Biochemist: The target is the probable 3-mercaptopyruvate sulfurtransferase (tum1) of Schizosaccharomyces pombe: MFSVGKKISFILPIKGVLQKLKDNAQKTVLLDATWYLPTDTKNGKKEYLESRLPGAQYFDIDEAKDHKNPLPHMLPPADEFASYVGKLGIDRNTNVIIYDRKGFFSSPRVFWTFKVFGHEHVFLFPNAFNAWKTEGLELETGEPRTPKPVVYEGAKLNKDLVASFDDIVKVIESPDAAGVHIVDARAHERFLGNVPESRPGLASGHIPTSINIPFTETTAAGITAPKPEEDLEKVFSSHGLTDKSVPIITSCGSGVTASVLFAALKECGFKDVRVYDESWSGYGKRANEDSSLLATGP

The starting minibinder is: DKYVRIRISGVDPELLRKFAEEVQRIAEKYGVKVEIYVDGDTIEITLRGLSEDTAEWLIMELRWLAYELGIKVEVEFRKE

Folding the sequences together gives this model.
């Protein structure tokens, strides 16, 4: 990434991470945002407790959520977000660097969450463990460090980064007037409606007018890192996304991989990108009851 | 040859039946062969005839299904 005279990307290589960790003028906190499906034999919290980047705190996306909403991973209320991150030693002026063990999978969801609540000093560290080991650096084991809790002030949901179901309906009812692209991060067969959804009561298909960019098209080496910016631009332009001023709403199954697309689009300079937090988990139920909300095929 | 194996034990029989039915439906859509073995309260499902890329997405769907049904599963992908 690094060019003299350009803005530093929010996606940091190891040297950028180390520079921020060594900077005594501003506090930096590493967050391990590793998340696996509950049916996986791996557990992110258990792995964190065994080893982590030195000083890293764990951000649990299944704990830092709206516990009153039955949909998975919905954003918490702003005051609960503030309380949660304050217990991790994070205030508004803290640099937050987020990684996950898969590389570039769940960490963008946490990145997006911080952005939604107005935290600007937030960064992503893809391929963190491999980069750390290649640099000859040791992992931390044993009891995790206990941060001193702080007060997080001014957390407020930024509606410019979140799309609601009503926002989706406005787009599909007047697609030309809306001028918004809806981009679906799910696997192609789910988008087409060729496979059933795993959860009962969800329609098979996609949001009308939406385009499909499976999130893995934006990643390299499986899901360990995002593609370089010039390759990301090729991915997006091949899907008709060339005008960086056009609003984009990303969606997926539950908001995790839609955040991968969010991060990739922002890295490429798209100005107006929102995540539809409910994604198919909420939309698919409505589409099962109202066929005007459902499209299938290419 | 490649396969995905799912192992489940100690689950309510009705949930186990629903899971197995959904797995068969998913397997049919992907054109993969399914073998089901039951031994008491343990069920083992093996899915064959898939590429590594297909297996990765299939495993994600199977784990999502188990999560929705409240079932704990062991899922593995192997090459023979």
């Amino acid at each position: 990434m690094f060019s003299v005279g350009k803005k530093i990307s929010f996606i940091l290589p190891i040297k950028g991470v180390l520079q921020k960790l060594k900077d005594n003028a501003q506090k930096t906190v590493l967050l391990d945002a590793t998340w696996y499906l509950p049916t996986d034999t791996k557990n992110g919290k258990k792995e964190y407790l065994e080893s982590r980047l030195p000083g890293a705190q764990y951000f649990d996306i299944d704990e830092a959520k709206d516990h009153k909403n039955p949909l998975p991973h919905m954003l918490p209320p702003a005051d609960e977000f503030a309380s949660y991150v304050g217990k991790l030693g994070i205030d508004r002026n803290t640099n937050v660097i987020i990684y996950d063990r898969k590389g570039f999978f769940s960490s963008p969801r946490v990145f997006w969450t911080f952005k939604v609540f107005g935290h600007e000093h937030v960064f992503l560290f893809p391929n963190a463990f491999n980069a750390w080991k290649t640099e000859g650096l040791e992992l931390e084991t044993g009891e995790p460090r206990t941060p001193k809790p702080v007060v997080y002030e001014g957390a407020k949901l930024n509606k410019d980064l979140v799309a609601s179901f009503d926002d989706i309906v406005k787009v599909i009812e007047s697609p030309d007037a809306a001028g918004v692209h809806i981009v679906d991060a799910r696997a192609h067969e789910r988008f087409l409606g060729n496979v059933p959804e795993s959860r009962p009561g969800l329609a098979s298909g996609h949001i009308p007018t939406s385009i499909n960019i499976p999130f893995t098209e934006t990643t390299a080496a499986g899901i360990t890192a995002p593609k370089p910016e010039e390759d990301l631009e090729k991915v997006f332009s091949s899907h008709g996304l060339t005008d960086k001023s056009v609003p984009i709403i990303t969606s997926c199954g539950s908001g995790v991989t839609a955040s991968v697309l969010f991060a990739a689009l922002k890295e490429c300079g798209f100005k107006d990108v929102r995540v539809y937090d409910e994604s198919w988990s909420g939309y698919g139920k409505r589409a099962n009851e109202d066929s005007s909300l459902l499209a299938t095929g290419p | 040859d490649k396969y995905v194996r799912i192992r489940i034990s100690g689950v309510d029989p009705e949930l186990l039946r629903k899971f197995a039915e959904e797995v068969q439906r998913i397997a049919e859509k992907y054109g993969v062969k399914v073998e089901i073995y039951v031994d008491g309260d343990t069920i083992e499902i093996t899915l064959r005839g898939l590429s590594e890329d297909t297996a990765e997405w299939l495993i994600m769907e199977l784990r999502w299904l188990a999560y929705e049904l409240g079932i704990k599963v062991e899922v593995e992908f192997r090459k023979e």

Structural biologist: All the structures and binding effects we discuss are computed predictions, not measurements.

Biochemist: If you tried W57->F + M60->L + W64->F in the binder, what outcome would you anticipate?

Structural biologist: Essentially no change in predicted binding. All three substitutions keep helix 2 hydrophobic, but neither this variant nor the start has a reliable placement on the target, so there are no contacts to compare. The start stays.

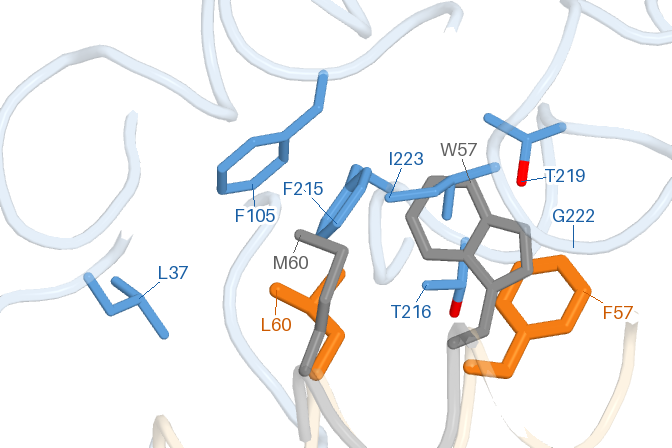
W57->F + M60->L near target L37, F105 and F215, with the old binder overlaid on the new pose, old side chains gray, new ones orange and target residues blue. Each close-up shows one of several predicted models, with close polar atoms joined by dashes; the description keeps to bonds found in a majority of the models.

Biochemist: Is the E22->F + M60->L + W64->F variant predicted to be a weaker or stronger partner?

Structural biologist: Apparently neither. Keeping W57 and replacing an acid on helix 1 with an aromatic ring still leaves the binder without a convincing pose.

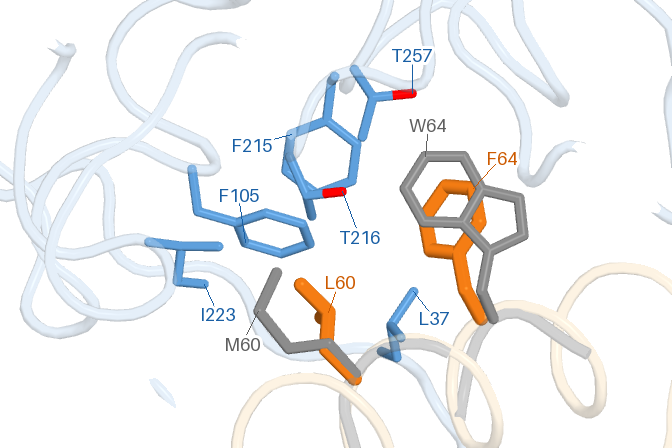
W64->F + M60->L near target L37, F105 and I223, with the old binder overlaid on the new pose.

Biochemist: Can E22->R + M60->L + W64->F be expected to out-bind the start?

Structural biologist: No, the prediction is equally poor. A positive charge at binder position 22 settles the docking no better than the ring does, and none of these substitutions carries forward.

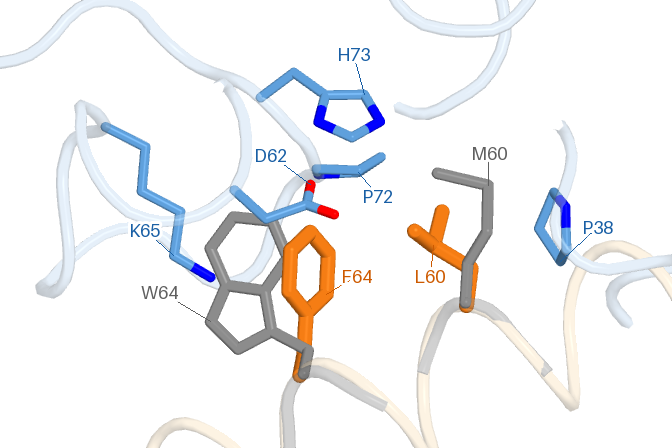
W64->F + M60->L near target P38, P72 and H73, with the old binder overlaid on the new pose.

Biochemist: What's the predicted binding outcome of Q24->I + M60->F?

Structural biologist: An improvement, making this the best design so far. Helix 1 trades a polar amide for a branched hydrophobic group, and helix 2 trades flexible methionine for a rigid ring. Either might improve packing, but they arrive together and the pose remains uncertain, so contacts cannot explain the gain.

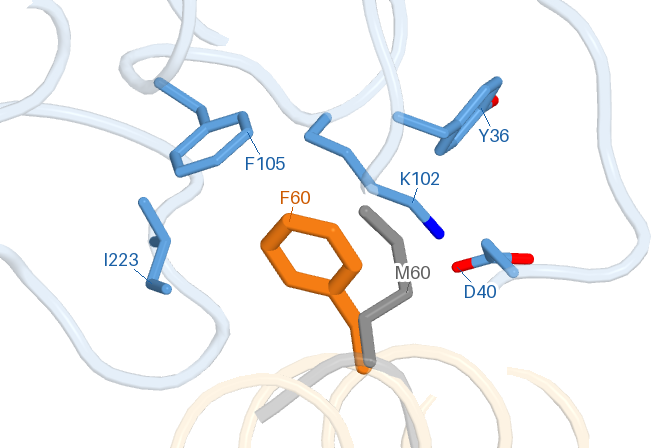
M60->F near target Y36, K102, F105 and I223, with the old binder overlaid on the new pose.

Biochemist: If you added K33->E to that design, what would you anticipate?

Structural biologist: Essentially no change in computed binding. Reversing this charge on the binder's strand 2 leaves the pose unresolved, and K33 stays.

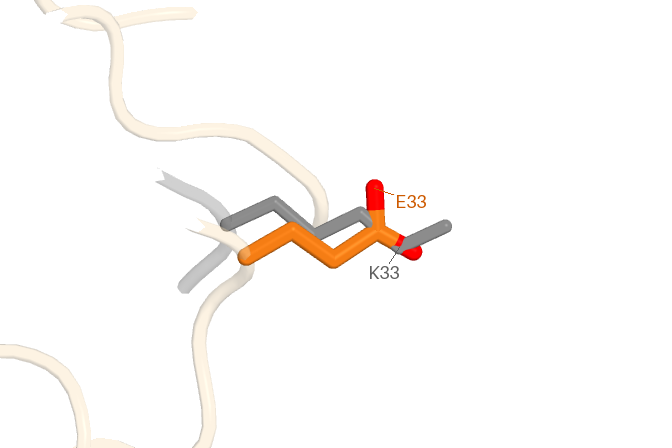
K33->E, with no target residue close enough to draw.

Biochemist: Is K29->L + V32->I + V75->I modelled as a weaker or stronger partner?

Structural biologist: Weaker, the prediction suggests, so it is dropped. Helix 1 loses a charge, while valines in the following loop and strand 4 grow slightly. Exposed hydrophobic surface or a crowded core might be responsible, but without a trustworthy pose that is conjecture.

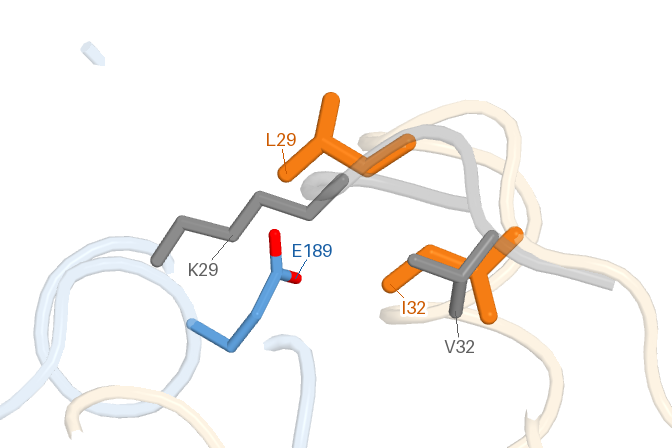
K29->L + V32->I with target E189, the old binder overlaid on the new pose.

Biochemist: Can G40->N + D41->G + E61->Y out-bind the best design so far in the predictions?

Structural biologist: Yes, it is predicted to by a large margin, and all three carry forward. The binder now has a well-defined pose, with Y61 on helix 2 resting against target T216. Its loop residues N40 and G41 make no lasting target contact. Tyrosine plausibly offers a broader packing surface than glutamate, while asparagine followed by glycine often suits a tight turn. This trial cannot separate those effects.

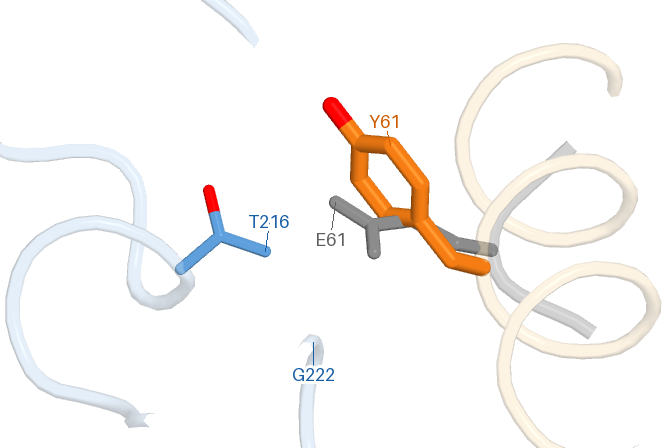
E61->Y beside target T216 and G222.

Biochemist: What's the computed outcome of E22->Q + L69->M?

Structural biologist: No meaningful shift, so neither is kept. Binder position 22 stays off the target, and methionine at the end of helix 2 lies against target E189 as leucine does. Elsewhere, target A221 loses binder W57 but gains packing and a backbone hydrogen bond from binder Y30, while binder K29 nears the like-charged target K227. These changes may offset one another.

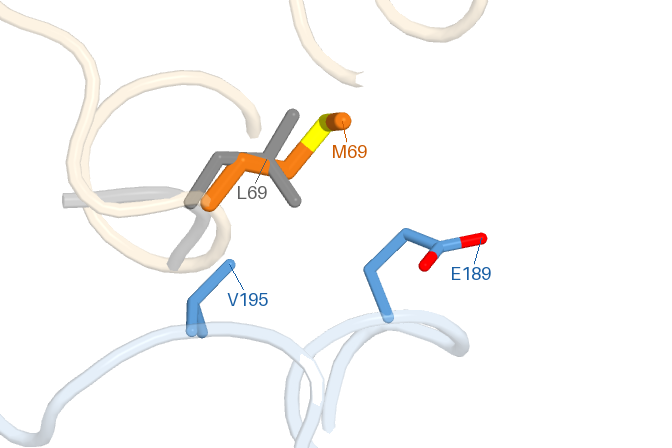
L69->M beside target E189 and V195.

Biochemist: If you tried N40->G + V75->I, what would you expect?

Structural biologist: Essentially no change in predicted binding, and the pair is set aside. Neither position engages the target before or after, and a new contact between binder W64 and target F105 brings no evident benefit. The loop's asparagine looks dispensable.

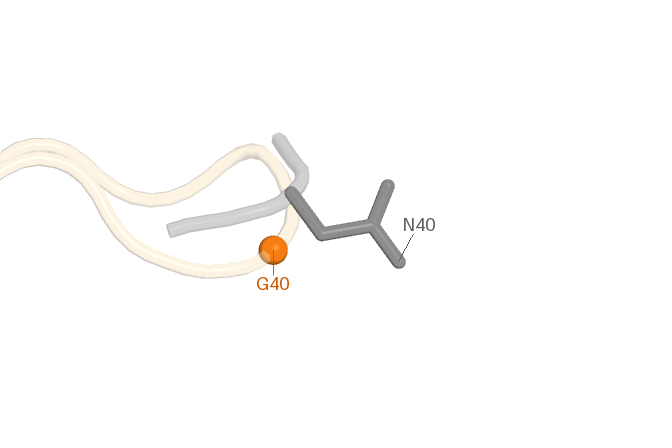
N40->G, with no target residue near enough to show.

Biochemist: Is N40->G + G41->D + T54->L expected to be a weaker or stronger partner?

Structural biologist: Slightly weaker by prediction, so it is not adopted. It restores the binder's original loop and puts leucine on helix 2. None of these positions holds a target contact either way, so contacts do not explain the dip. Most of the earlier gain survives, which points toward Y61 as its main source, although T54->L clouds the comparison.

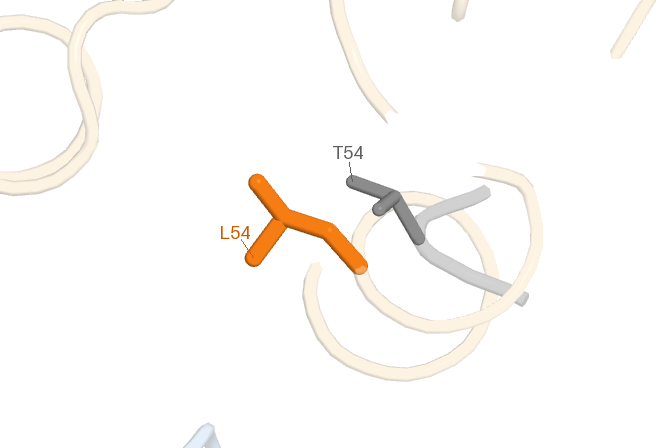
T54->L, with no target residue close enough to draw.

Biochemist: Can D53->Y be expected to out-bind the best design so far?

Structural biologist: Yes, predicted binding improves, and the substitution is kept. The aspartate, early in helix 2, only grazes target N130. Tyrosine hydrogen-bonds to target N127 and packs against N130 and T224, while binder W64 picks up target F105. This lone substitution earns the credit, probably because its longer reach brings both a ring and a hydroxyl to a polar, uncharged patch.

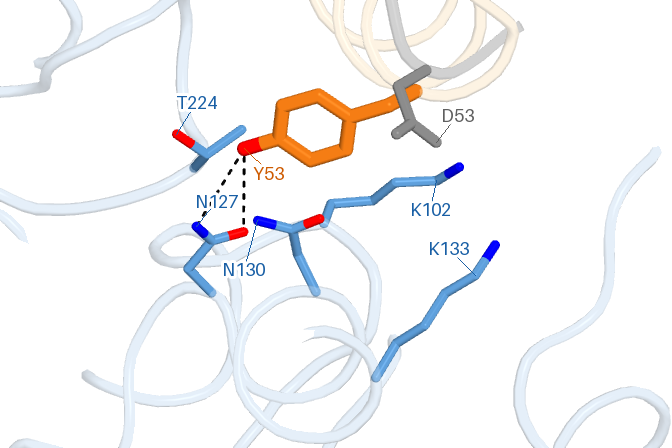
D53->Y among target N127, N130 and T224.

Biochemist: What's the modelled binding outcome of V32->I + L69->M?

Structural biologist: No meaningful shift, and neither carries forward. Binder position 32 remains out of contact. Where L69 sits against target E189, methionine only brushes E189 and V195. Binder R63 also loses its packing and salt bridge with target D40, at no apparent cost.

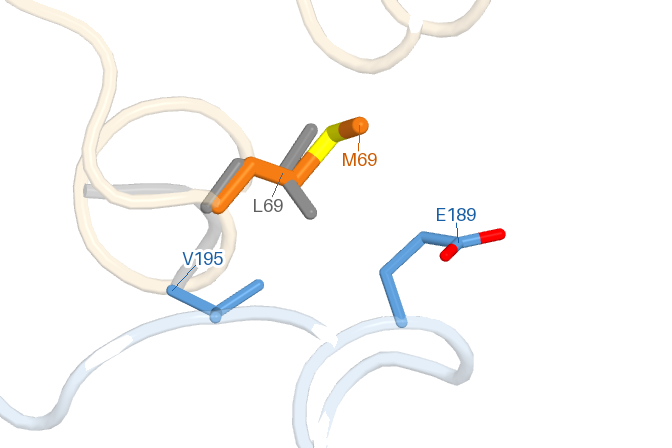
L69->M near target E189 and V195.

Biochemist: If you tried K33->E + E44->T + L69->M, what would you anticipate?

Structural biologist: Essentially no change in predicted binding, so the best design so far stands. The substitutions on strands 2 and 3 alter charge outside the interface, and methionine preserves leucine's contact with target E189. Binder R63 again lets go of target D40.

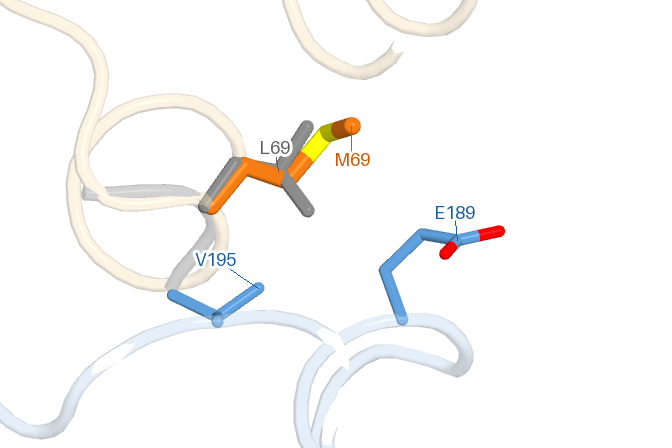
L69->M alongside target E189 and V195.

Biochemist: Is K29->E + K33->E predicted to be a weaker or stronger partner?

Structural biologist: Apparently neither, so both lysines stay. Neither position steadily touches the target with either charge. Binder Y61 gains target G222, while binder Y53 loses target T224 and binder R63 loses target D40. The interface seems to tolerate these small rearrangements.

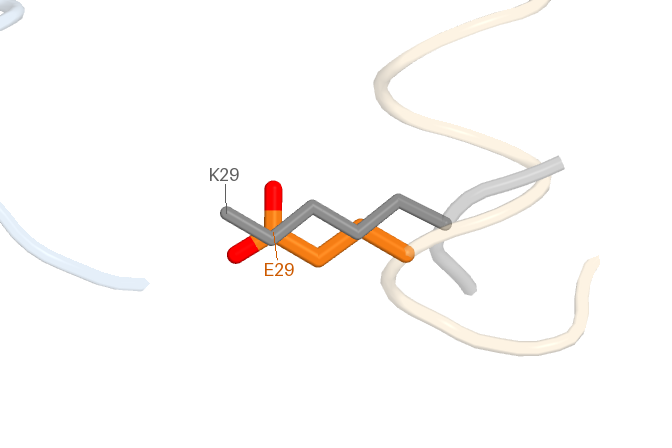
K29->E, with no target residue near enough to show.

Biochemist: Which design comes out best overall?

Structural biologist: The one carrying Q24->I + G40->N + D41->G + D53->Y + M60->F + E61->Y, which has a confidently modelled interface and far better predicted binding than the start: DKYVRIRISGVDPELLRKFAEEVIRIAEKYGVKVEIYVDNGTIEITLRGLSEYTAEWLIFYLRWLAYELGIKVEVEFRKE

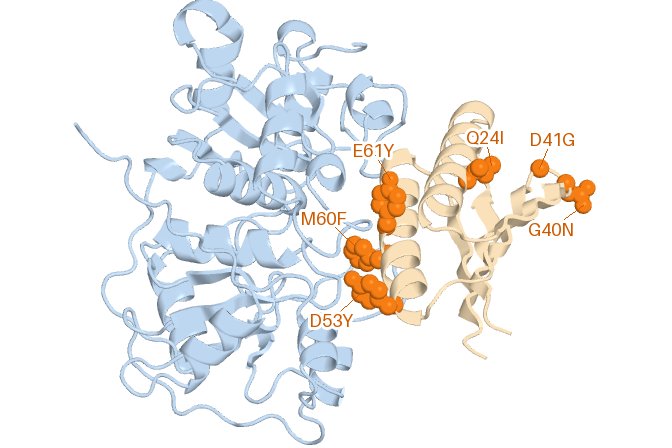
The whole final complex, with the target pale blue, the binder pale orange and side chains that differ from the start as orange spheres.

Biochemist: So what does this target want from a binder?

Structural biologist: The predictions favor an aromatic face along helix 2. Binder F60 lies against target Y36, K102, F105 and I223, and binder W64 against target L37, F105, A187, F215 and T216. Around them, binder W57 covers target A221, G222 and T224, binder Y61 meets target T216, and binder Y67 meets target L37 and T39. Binder Y53 adds packing and a hydrogen bond at the target's asparagines, and is the only improvement isolated by a single substitution.

Charged side chains complete the site. Binder E68 forms a salt bridge with target R190 and a hydrogen bond to the backbone of target A187, while binder K18 pairs with target E189. Binder L15 and L69 also lean on E189, and binder Y30 on target A221. Apart from L69, where methionine appears to serve equally well, these positions are never varied, so their value is inferred from the structure. The salt bridge from binder R63 to target D40 looks optional.

Biochemist: And what should a designer avoid?

Structural biologist: The predictions give no reward for changing charges outside the interface, and they disfavor the combination containing K29->L and, slightly, the one containing T54->L, though neither leucine is tested alone. Pairing M60->L with W64->F never rescues the start. They favor keeping large rings at binder positions 57, 60 and 64, tyrosines at 53, 61 and 67, and complementary charges at 18 and 68.